# Fitting a nanobody to acetone carboxylase

How can one binder cover oily side chains while also satisfying the charges and backbone groups beside them? This site on acetone carboxylase from Actinomycetes mixes all three. Burying nonpolar surface is generally favourable, but a polar group that loses its water needs a well-placed partner in return.

Target sequence: MTLFDDTSGPDELICSSKGCTAPAAHEVRWNNPKLHTPDRRKVWLACDAHEPTLRGFLDARDFYRETVSL

Starting nanobody sequence: QVQLVESGGGLVQPGGSLRLSCAASGFTFSDYTMTWVRQAPGKGPEWIADIDRYGRIHRDDSTKGRFTISRDNAKNTLYLQMTSLKPEDTALYYCTAERDIVDPSLDIIEYRGPGTQVTVSS

Predicted starting complex, target first:
Amino acid sequence: MTLFDDTSGPDELICSSKGCTAPAAHEVRWNNPKLHTPDRRKVWLACDAHEPTLRGFLDARDFYRETVSL
Amino acid sequence: QVQLVESGGGLVQPGGSLRLSCAASGFTFSDYTMTWVRQAPGKGPEWIADIDRYGRIHRDDSTKGRFTISRDNAKNTLYLQMTSLKPEDTALYYCTAERDIVDPSLDIIEYRGPGTQVTVSS
């Protein structure tokens, strides 16, 4: 199930890691319980190389929820 | 020095329309996911919609079709177009900002504005 109701953004989605220009291959979905409602999912985009890094950064804070392939 | 300032709220009759604005300064607006949240008196916050740096929109089903989020990166401004307003839409509406480009050397920070009141009443 996709989180985005409107997908009219650009065809070329790029990894969210600073300085990375690789095409995104994953949505890394997360929630900060101190700031977000429980059902909200924020999304960072990740290439294959950076998905583990972005997931680990979020997981260390207990914000990580799931990764979904694009 | 980060500021988010909402405007465009007010008193409106049921069935009416309002356009809210959130003016942003102190950060690179185009790198942020922008969000609208509302909070009615005595209730918890309710997420409405967010829009990422690519313009991808994720919105809650309860206002889908009546509320439209948009952004103008040239003006550093976030918008919420509200139509077919109902008394249950009465709330304080505020915007938030979170970085969409990840730098692991920085903390995750969400900025929040003070909000603009929307009151829907006959």

All structures and outcomes here are computed, and none is confirmed by experiment. Numbering runs sequentially along each chain, without an antibody numbering scheme. Every edit is made in the binder, and each design is built from and compared with the current lead, the best design so far.

## CDR3 and the hydrophobic patch

What happens to predicted binding when the binder carries P to M at position 104?

Prediction: Binding probably improves. In the CDR3 loop, P104 rests against target F57, whereas M104 also reaches T53 and L54 on the same helix. The longer, flexible side chain seems to cover more of this largely nonpolar surface. This design becomes the current lead.

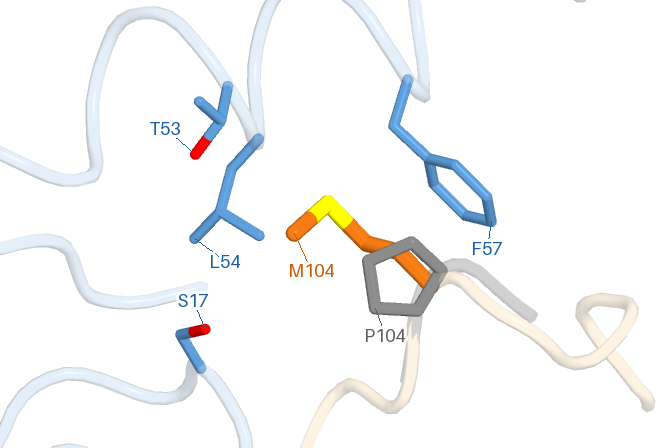
P to M at position 104, with the old side chain in gray, the new one in orange, and target S17, T53, L54 and F57 in blue. In every panel, a dashed line is a polar contact in that particular model; the text follows the consensus of the predictions, so the two can differ.

Judge the design with M to N at position 104: does predicted binding drop?

Prediction: Yes, it drops. N104 only grazes target T53 and F57 and loses L54, while binder E110 gives up its hydrogen bond to target H36. A short, polar amide is probably a poor substitute for methionine here.

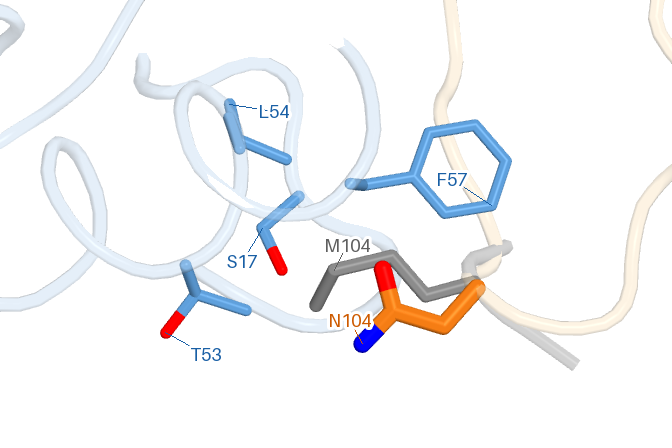
M to N at position 104, beside target S17, T53, L54 and F57.

Could you say whether I to V at position 108 is favourable for predicted binding?

Prediction: No, it is strongly unfavourable. I108, also in CDR3, nestles among the aromatic rings of target W30, W44, F57 and F63. With valine, the binder cannot be placed reliably. Removing a single carbon may leave this cluster underfilled.

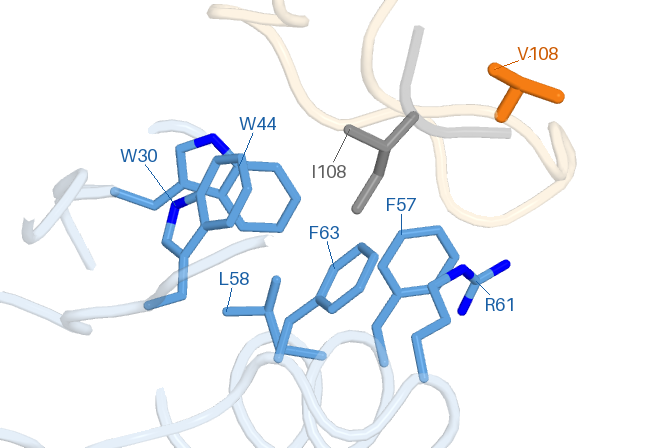
I to V at position 108, among target W30, W44, F57 and F63.

Could I to M at position 108 boost the binder's predicted affinity?

Prediction: No, it likely reduces binding. Methionine meets the same rings as isoleucine. Elsewhere some contacts appear, including a backbone hydrogen bond between binder I57 and target D5, but binder E98 leaves target W30 and binder E110 loses its bond to target H36. Taken with valine, this suggests that both the size and the branched shape of isoleucine matter.

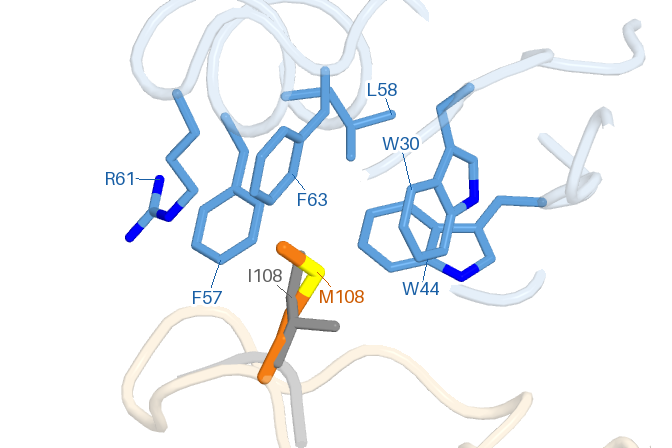
I to M at position 108, among target W30, W44, F57 and F63.

## CDR2 and the surface around target L13

How does predicted binding respond to R to A at position 56?

Prediction: It probably deteriorates sharply. R56 in CDR2 lies against target L13 and forms a salt bridge with target E27. Alanine has neither the reach nor the charge for these roles, which may explain why no dependable complex emerges.

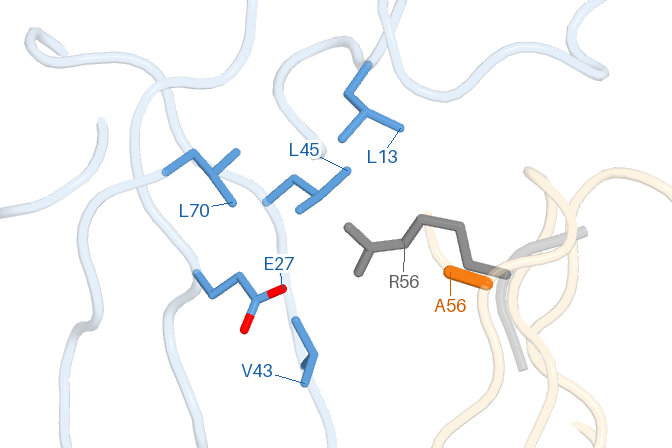
R to A at position 56, near target L13, E27, V43 and L45.

Consider Y to Q at position 54: does predicted binding fall?

Prediction: Yes, it falls steeply. Binder Y54 presses against target L13 and L45 and hydrogen-bonds to the backbone of I14. The glutamine design has no trustworthy placement. Glutamine can form hydrogen bonds, but it probably cannot replace a broad ring against the leucines.

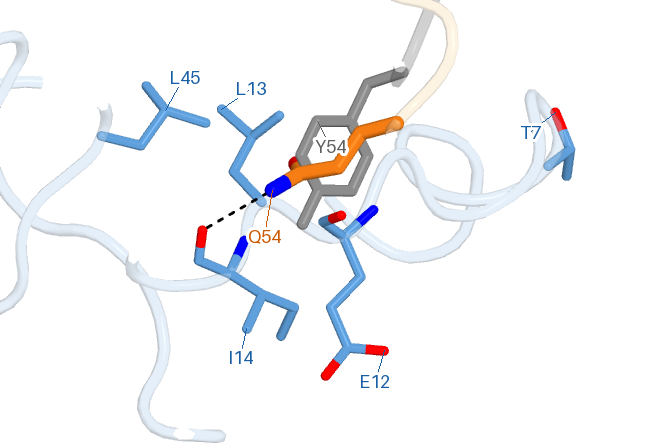
Y to Q at position 54, near target L13, I14 and L45.

Is Y to M at position 54, together with M to F at position 104, favourable for predicted binding?

Prediction: No, the pair is highly unfavourable. The edits remove the ring beside target L13 and L45 and introduce a rigid one where methionine meets target T53, L54 and F57. The resulting complex is too uncertain to read, and neither edit can be blamed alone.

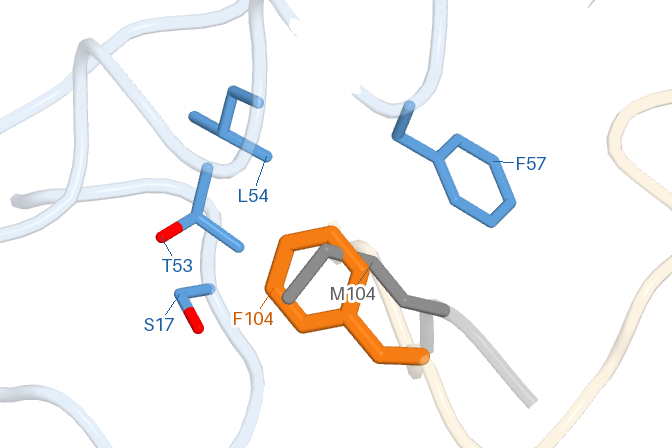
M to F at position 104, beside target S17, T53, L54 and F57.

Could R to S at position 53 strengthen predicted binding?

Prediction: No, it likely weakens binding greatly. Binder R53 only brushes target I14, C15 and S16, yet the serine design has no reliable binding arrangement. Such light contacts do not explain so large a loss.

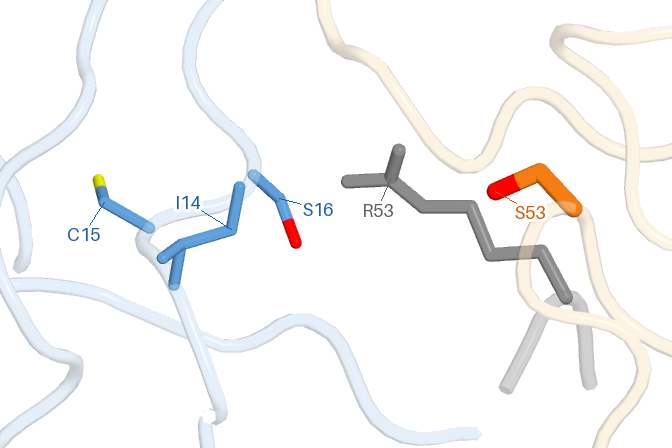
R to S at position 53, near target I14, C15 and S16.

## Around target F57 and E27

What happens to predicted binding with L to D at position 106?

Prediction: Binding probably deteriorates. L106 in CDR3 makes only glancing contact with target F57, and with aspartate the binder's position becomes uncertain. A charge may be unwelcome beside the aromatic patch, or leucine may help shape the loop.

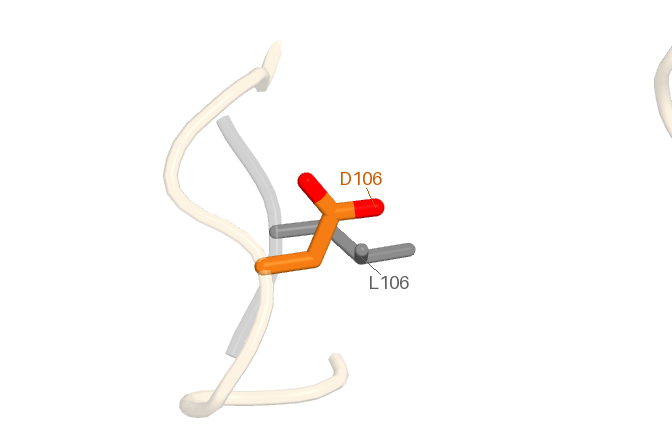
L to D at position 106, with no target residue close enough to be drawn.

Judge L to V at position 106: does predicted binding drop?

Prediction: Yes, it drops. Valine still skims target F57, but the binder shifts. Its I108 leaves target W30, W44 and F57, its I109 moves onto W30 and W44, and its D107 gains a salt bridge with target R61. Since an uncharged replacement also fares worse, a role for leucine in loop shape fits both results better than charge alone.

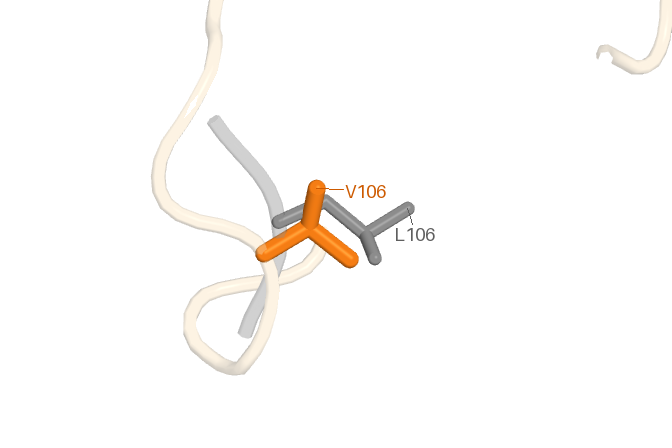
L to V at position 106, with no target residue near enough to show.

Would you call R to W at position 56 favourable for predicted binding?

Prediction: No, it is unfavourable. Tryptophan could in principle cover target L13, but it cannot reproduce arginine's salt bridge with target E27, and no convincing complex results. Both small and large neutral replacements lose ground, suggesting that the charge matters.

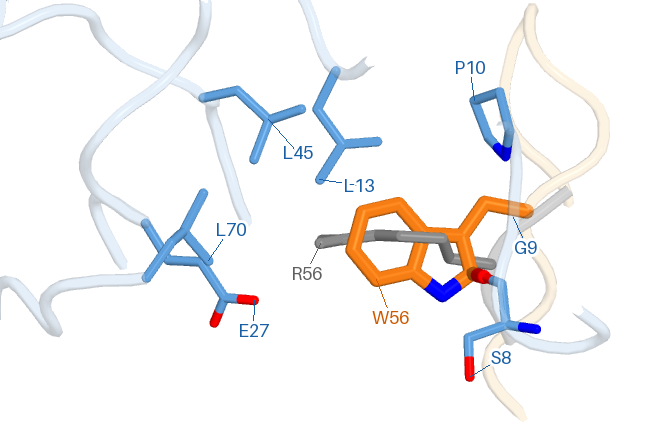
R to W at position 56, near target P10, L13, E27 and L45.

Could M to I at position 104, combined with L to V at position 106, raise predicted affinity?

Prediction: No, the pair likely reduces binding. I104 keeps target T53 and F57 but misses L54, and V106 remains at the fringe of F57. The binder shifts, gaining a salt bridge from its D107 to target R61 while losing the one from its R56 to target E27. V106 is already costly alone, so isoleucine's share is unclear.

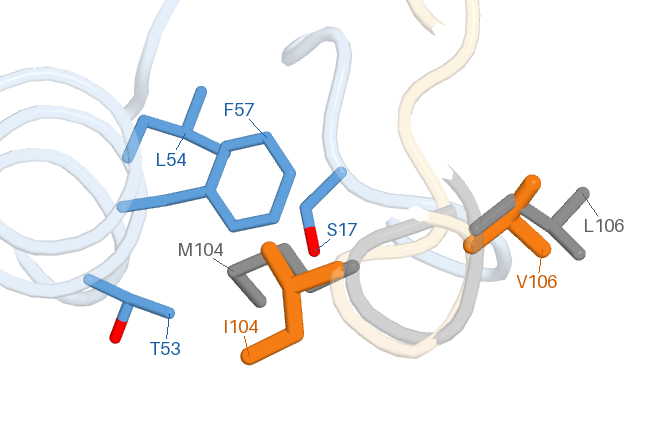
M to I at position 104 and L to V at position 106, with target S17, T53, L54 and F57.

## CDR3 beside target S16 and K42

What does D to E at position 100 do to predicted binding?

Prediction: Binding probably deteriorates severely. Binder D100 hydrogen-bonds through its backbone to target S16, and the glutamate design cannot be positioned with confidence. A backbone contact does not directly explain this side-chain preference, though the shorter aspartate may support the local fold.

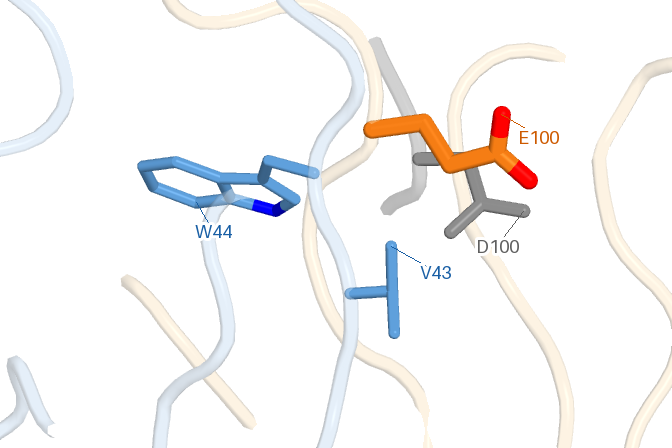
D to E at position 100, near target V43 and W44.

Consider E to D at position 98: does predicted binding drop?

Prediction: No, it climbs substantially. Binder E98 lies against target W30 and K42 and forms a salt bridge with K42; D98 keeps just the bridge. In CDR2, R53 gains a hydrogen bond to the backbone of target I14, R56 meets target F4, and I57 pairs backbones with target D5. The shorter acid may let the whole binder seat better. This design, carrying M104 and D98, becomes the current lead.

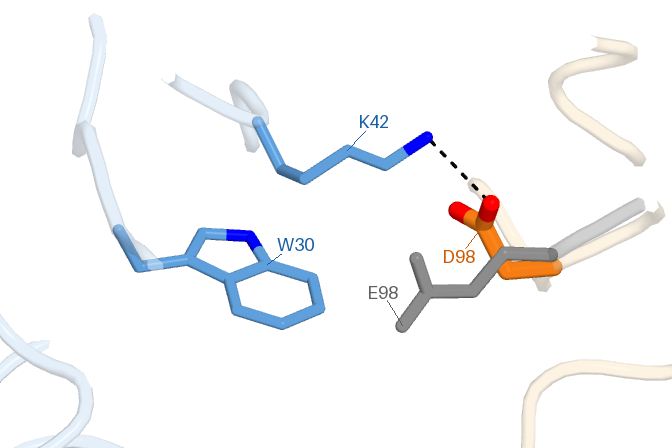
E to D at position 98, beside target W30 and K42.

## Target R40 and the N-terminal segment

Could you say whether D to Y at position 50 favours predicted binding?

Prediction: No, it is very unfavourable. D50 in CDR2 forms a salt bridge with target R40, whereas tyrosine hydrogen-bonds to the backbone of target R41. Binder E110 gains a salt bridge with target K42, but the new contacts apparently cannot make up for replacing R40's compact, charged partner with a bulky ring.

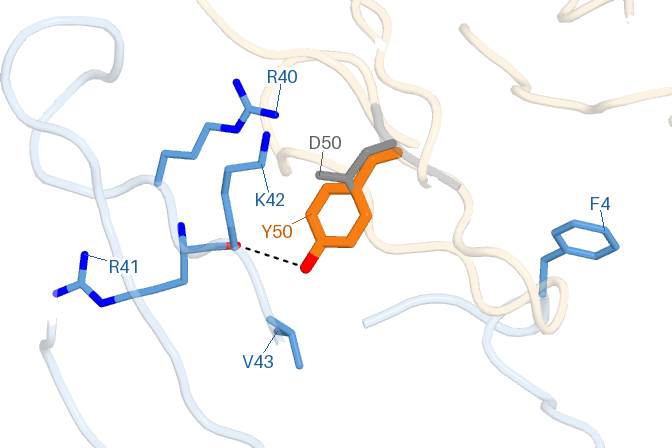
D to Y at position 50, near target F4, R40, R41 and K42.

Could H to D at position 58 boost predicted affinity?

Prediction: No, it likely cuts binding sharply. H58 in CDR2 sits against target L3 and F4 and hydrogen-bonds to the L3 backbone, while aspartate finds no lasting partner. Binder T35, R56 and I57 also lose contacts with target R40, F4 and D5, respectively, although CDR3 gains some packing on target W30 and W44. Histidine may help hold the target's N-terminal segment against CDR2.

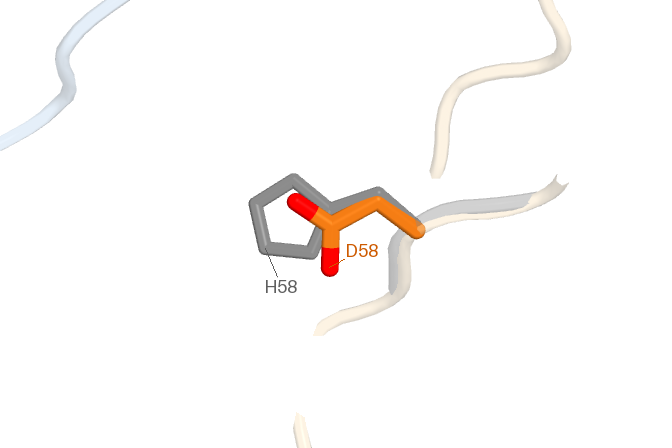
H to D at position 58, with the old binder laid onto the new pose and no target residue close enough to be drawn.

What happens to predicted binding with T to S at position 35 and R to K at position 59?

Prediction: Binding probably stays level. In CDR1, serine preserves threonine's hydroxyl group and the hydrogen bond to target R40. In CDR2, lysine loses arginine's packing and salt bridge with target D5, and neighbouring contacts with target L3, F4 and D5 fade. Either these contacts are dispensable or the edits offset each other. Neither edit is carried forward.

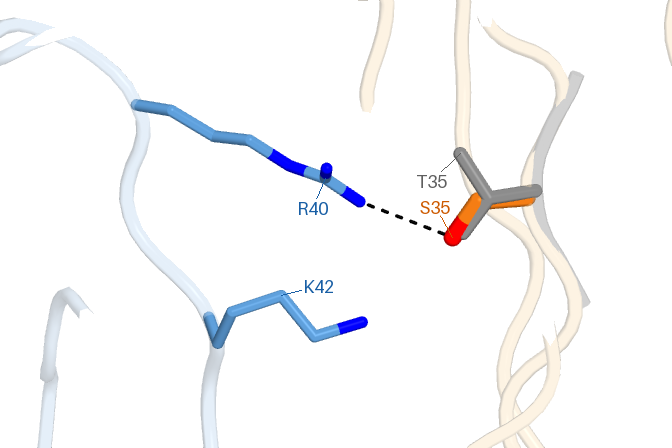
T to S at position 35, beside target R40 and K42.

## Loop positions in CDR3 and CDR2

Judge D to L at position 100 together with D to E at position 103: does predicted binding drop?

Prediction: Yes, it drops a long way. In the current lead, the D100 backbone bonds to target S16, and D103 both touches target K18 and forms a salt bridge with it. The edited binder has no dependable placement. The result fits the earlier sensitivity of position 100, but the two effects cannot be separated.

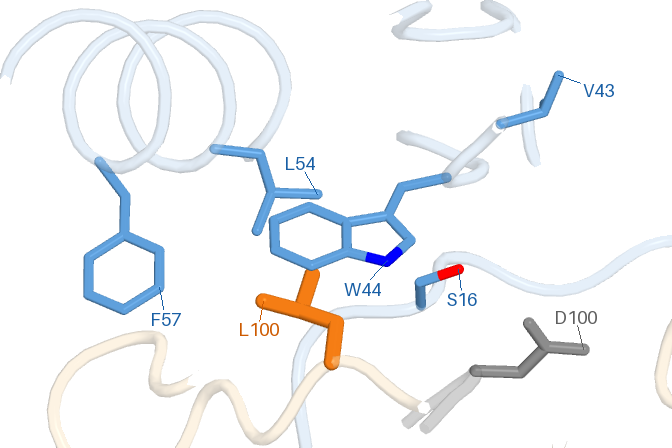
D to L at position 100, with the variant laid onto the earlier design's pose near target S16, V43, W44, L54 and F57.

Is G to N at position 55, paired with R to S at position 99, favourable for predicted binding?

Prediction: Yes, it is favourable. Position 55 in CDR2 has no persistent target contact before or after, and position 99 in CDR3 only brushes target W44 in either form. Binder I108 loses contact with target R61. The contacts do not explain the gain, and neither edit can take sole credit. Both are kept in the new current lead.

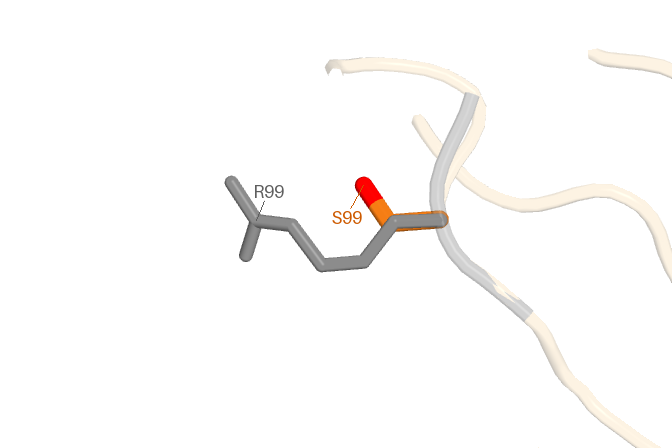
R to S at position 99, with no target residue close enough to be drawn.

## The whole interface

The best design overall carries P to M at position 104, E to D at position 98, G to N at position 55 and R to S at position 99. Its predicted binding is far better than that of the starting nanobody, and its interface is modelled with confidence.

Final nanobody sequence: QVQLVESGGGLVQPGGSLRLSCAASGFTFSDYTMTWVRQAPGKGPEWIADIDRYNRIHRDDSTKGRFTISRDNAKNTLYLQMTSLKPEDTALYYCTADSDIVDMSLDIIEYRGPGTQVTVSS

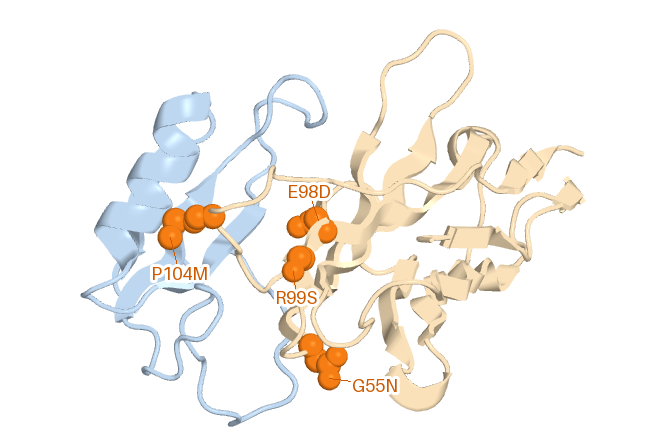
The final complex, with the target in pale blue, the binder in pale orange and the side chains that differ from the start as orange spheres.

## What this target wants from a binder

The predictions favour closely fitted nonpolar side chains in CDR3: isoleucine at 108 among target W30, W44, F57 and F63, and methionine at 104 along target T53, L54 and F57. Binder V102, which is not varied, adds packing and backbone hydrogen bonds nearby.

Around that patch, they favour complementary charges with suitable reach. Aspartates at binder positions 50 and 98 meet target R40 and K42, while arginine at 56 meets target E27. Binder D103 also pairs with target K18, though it is never edited alone. In CDR2, rings that both pack and hydrogen-bond are preferred, as with Y54 and H58.

The predictions discourage shrinking or reshaping I108, putting a short polar residue at 104, and trading the salt bridges at 50 or 56 for aromatic bulk. They also favour keeping binder R53, D100 and L106, whose contacts understate their apparent importance. Even a one-carbon change deserves care, since at positions 98, 100 and 108 it makes a large difference to predicted binding.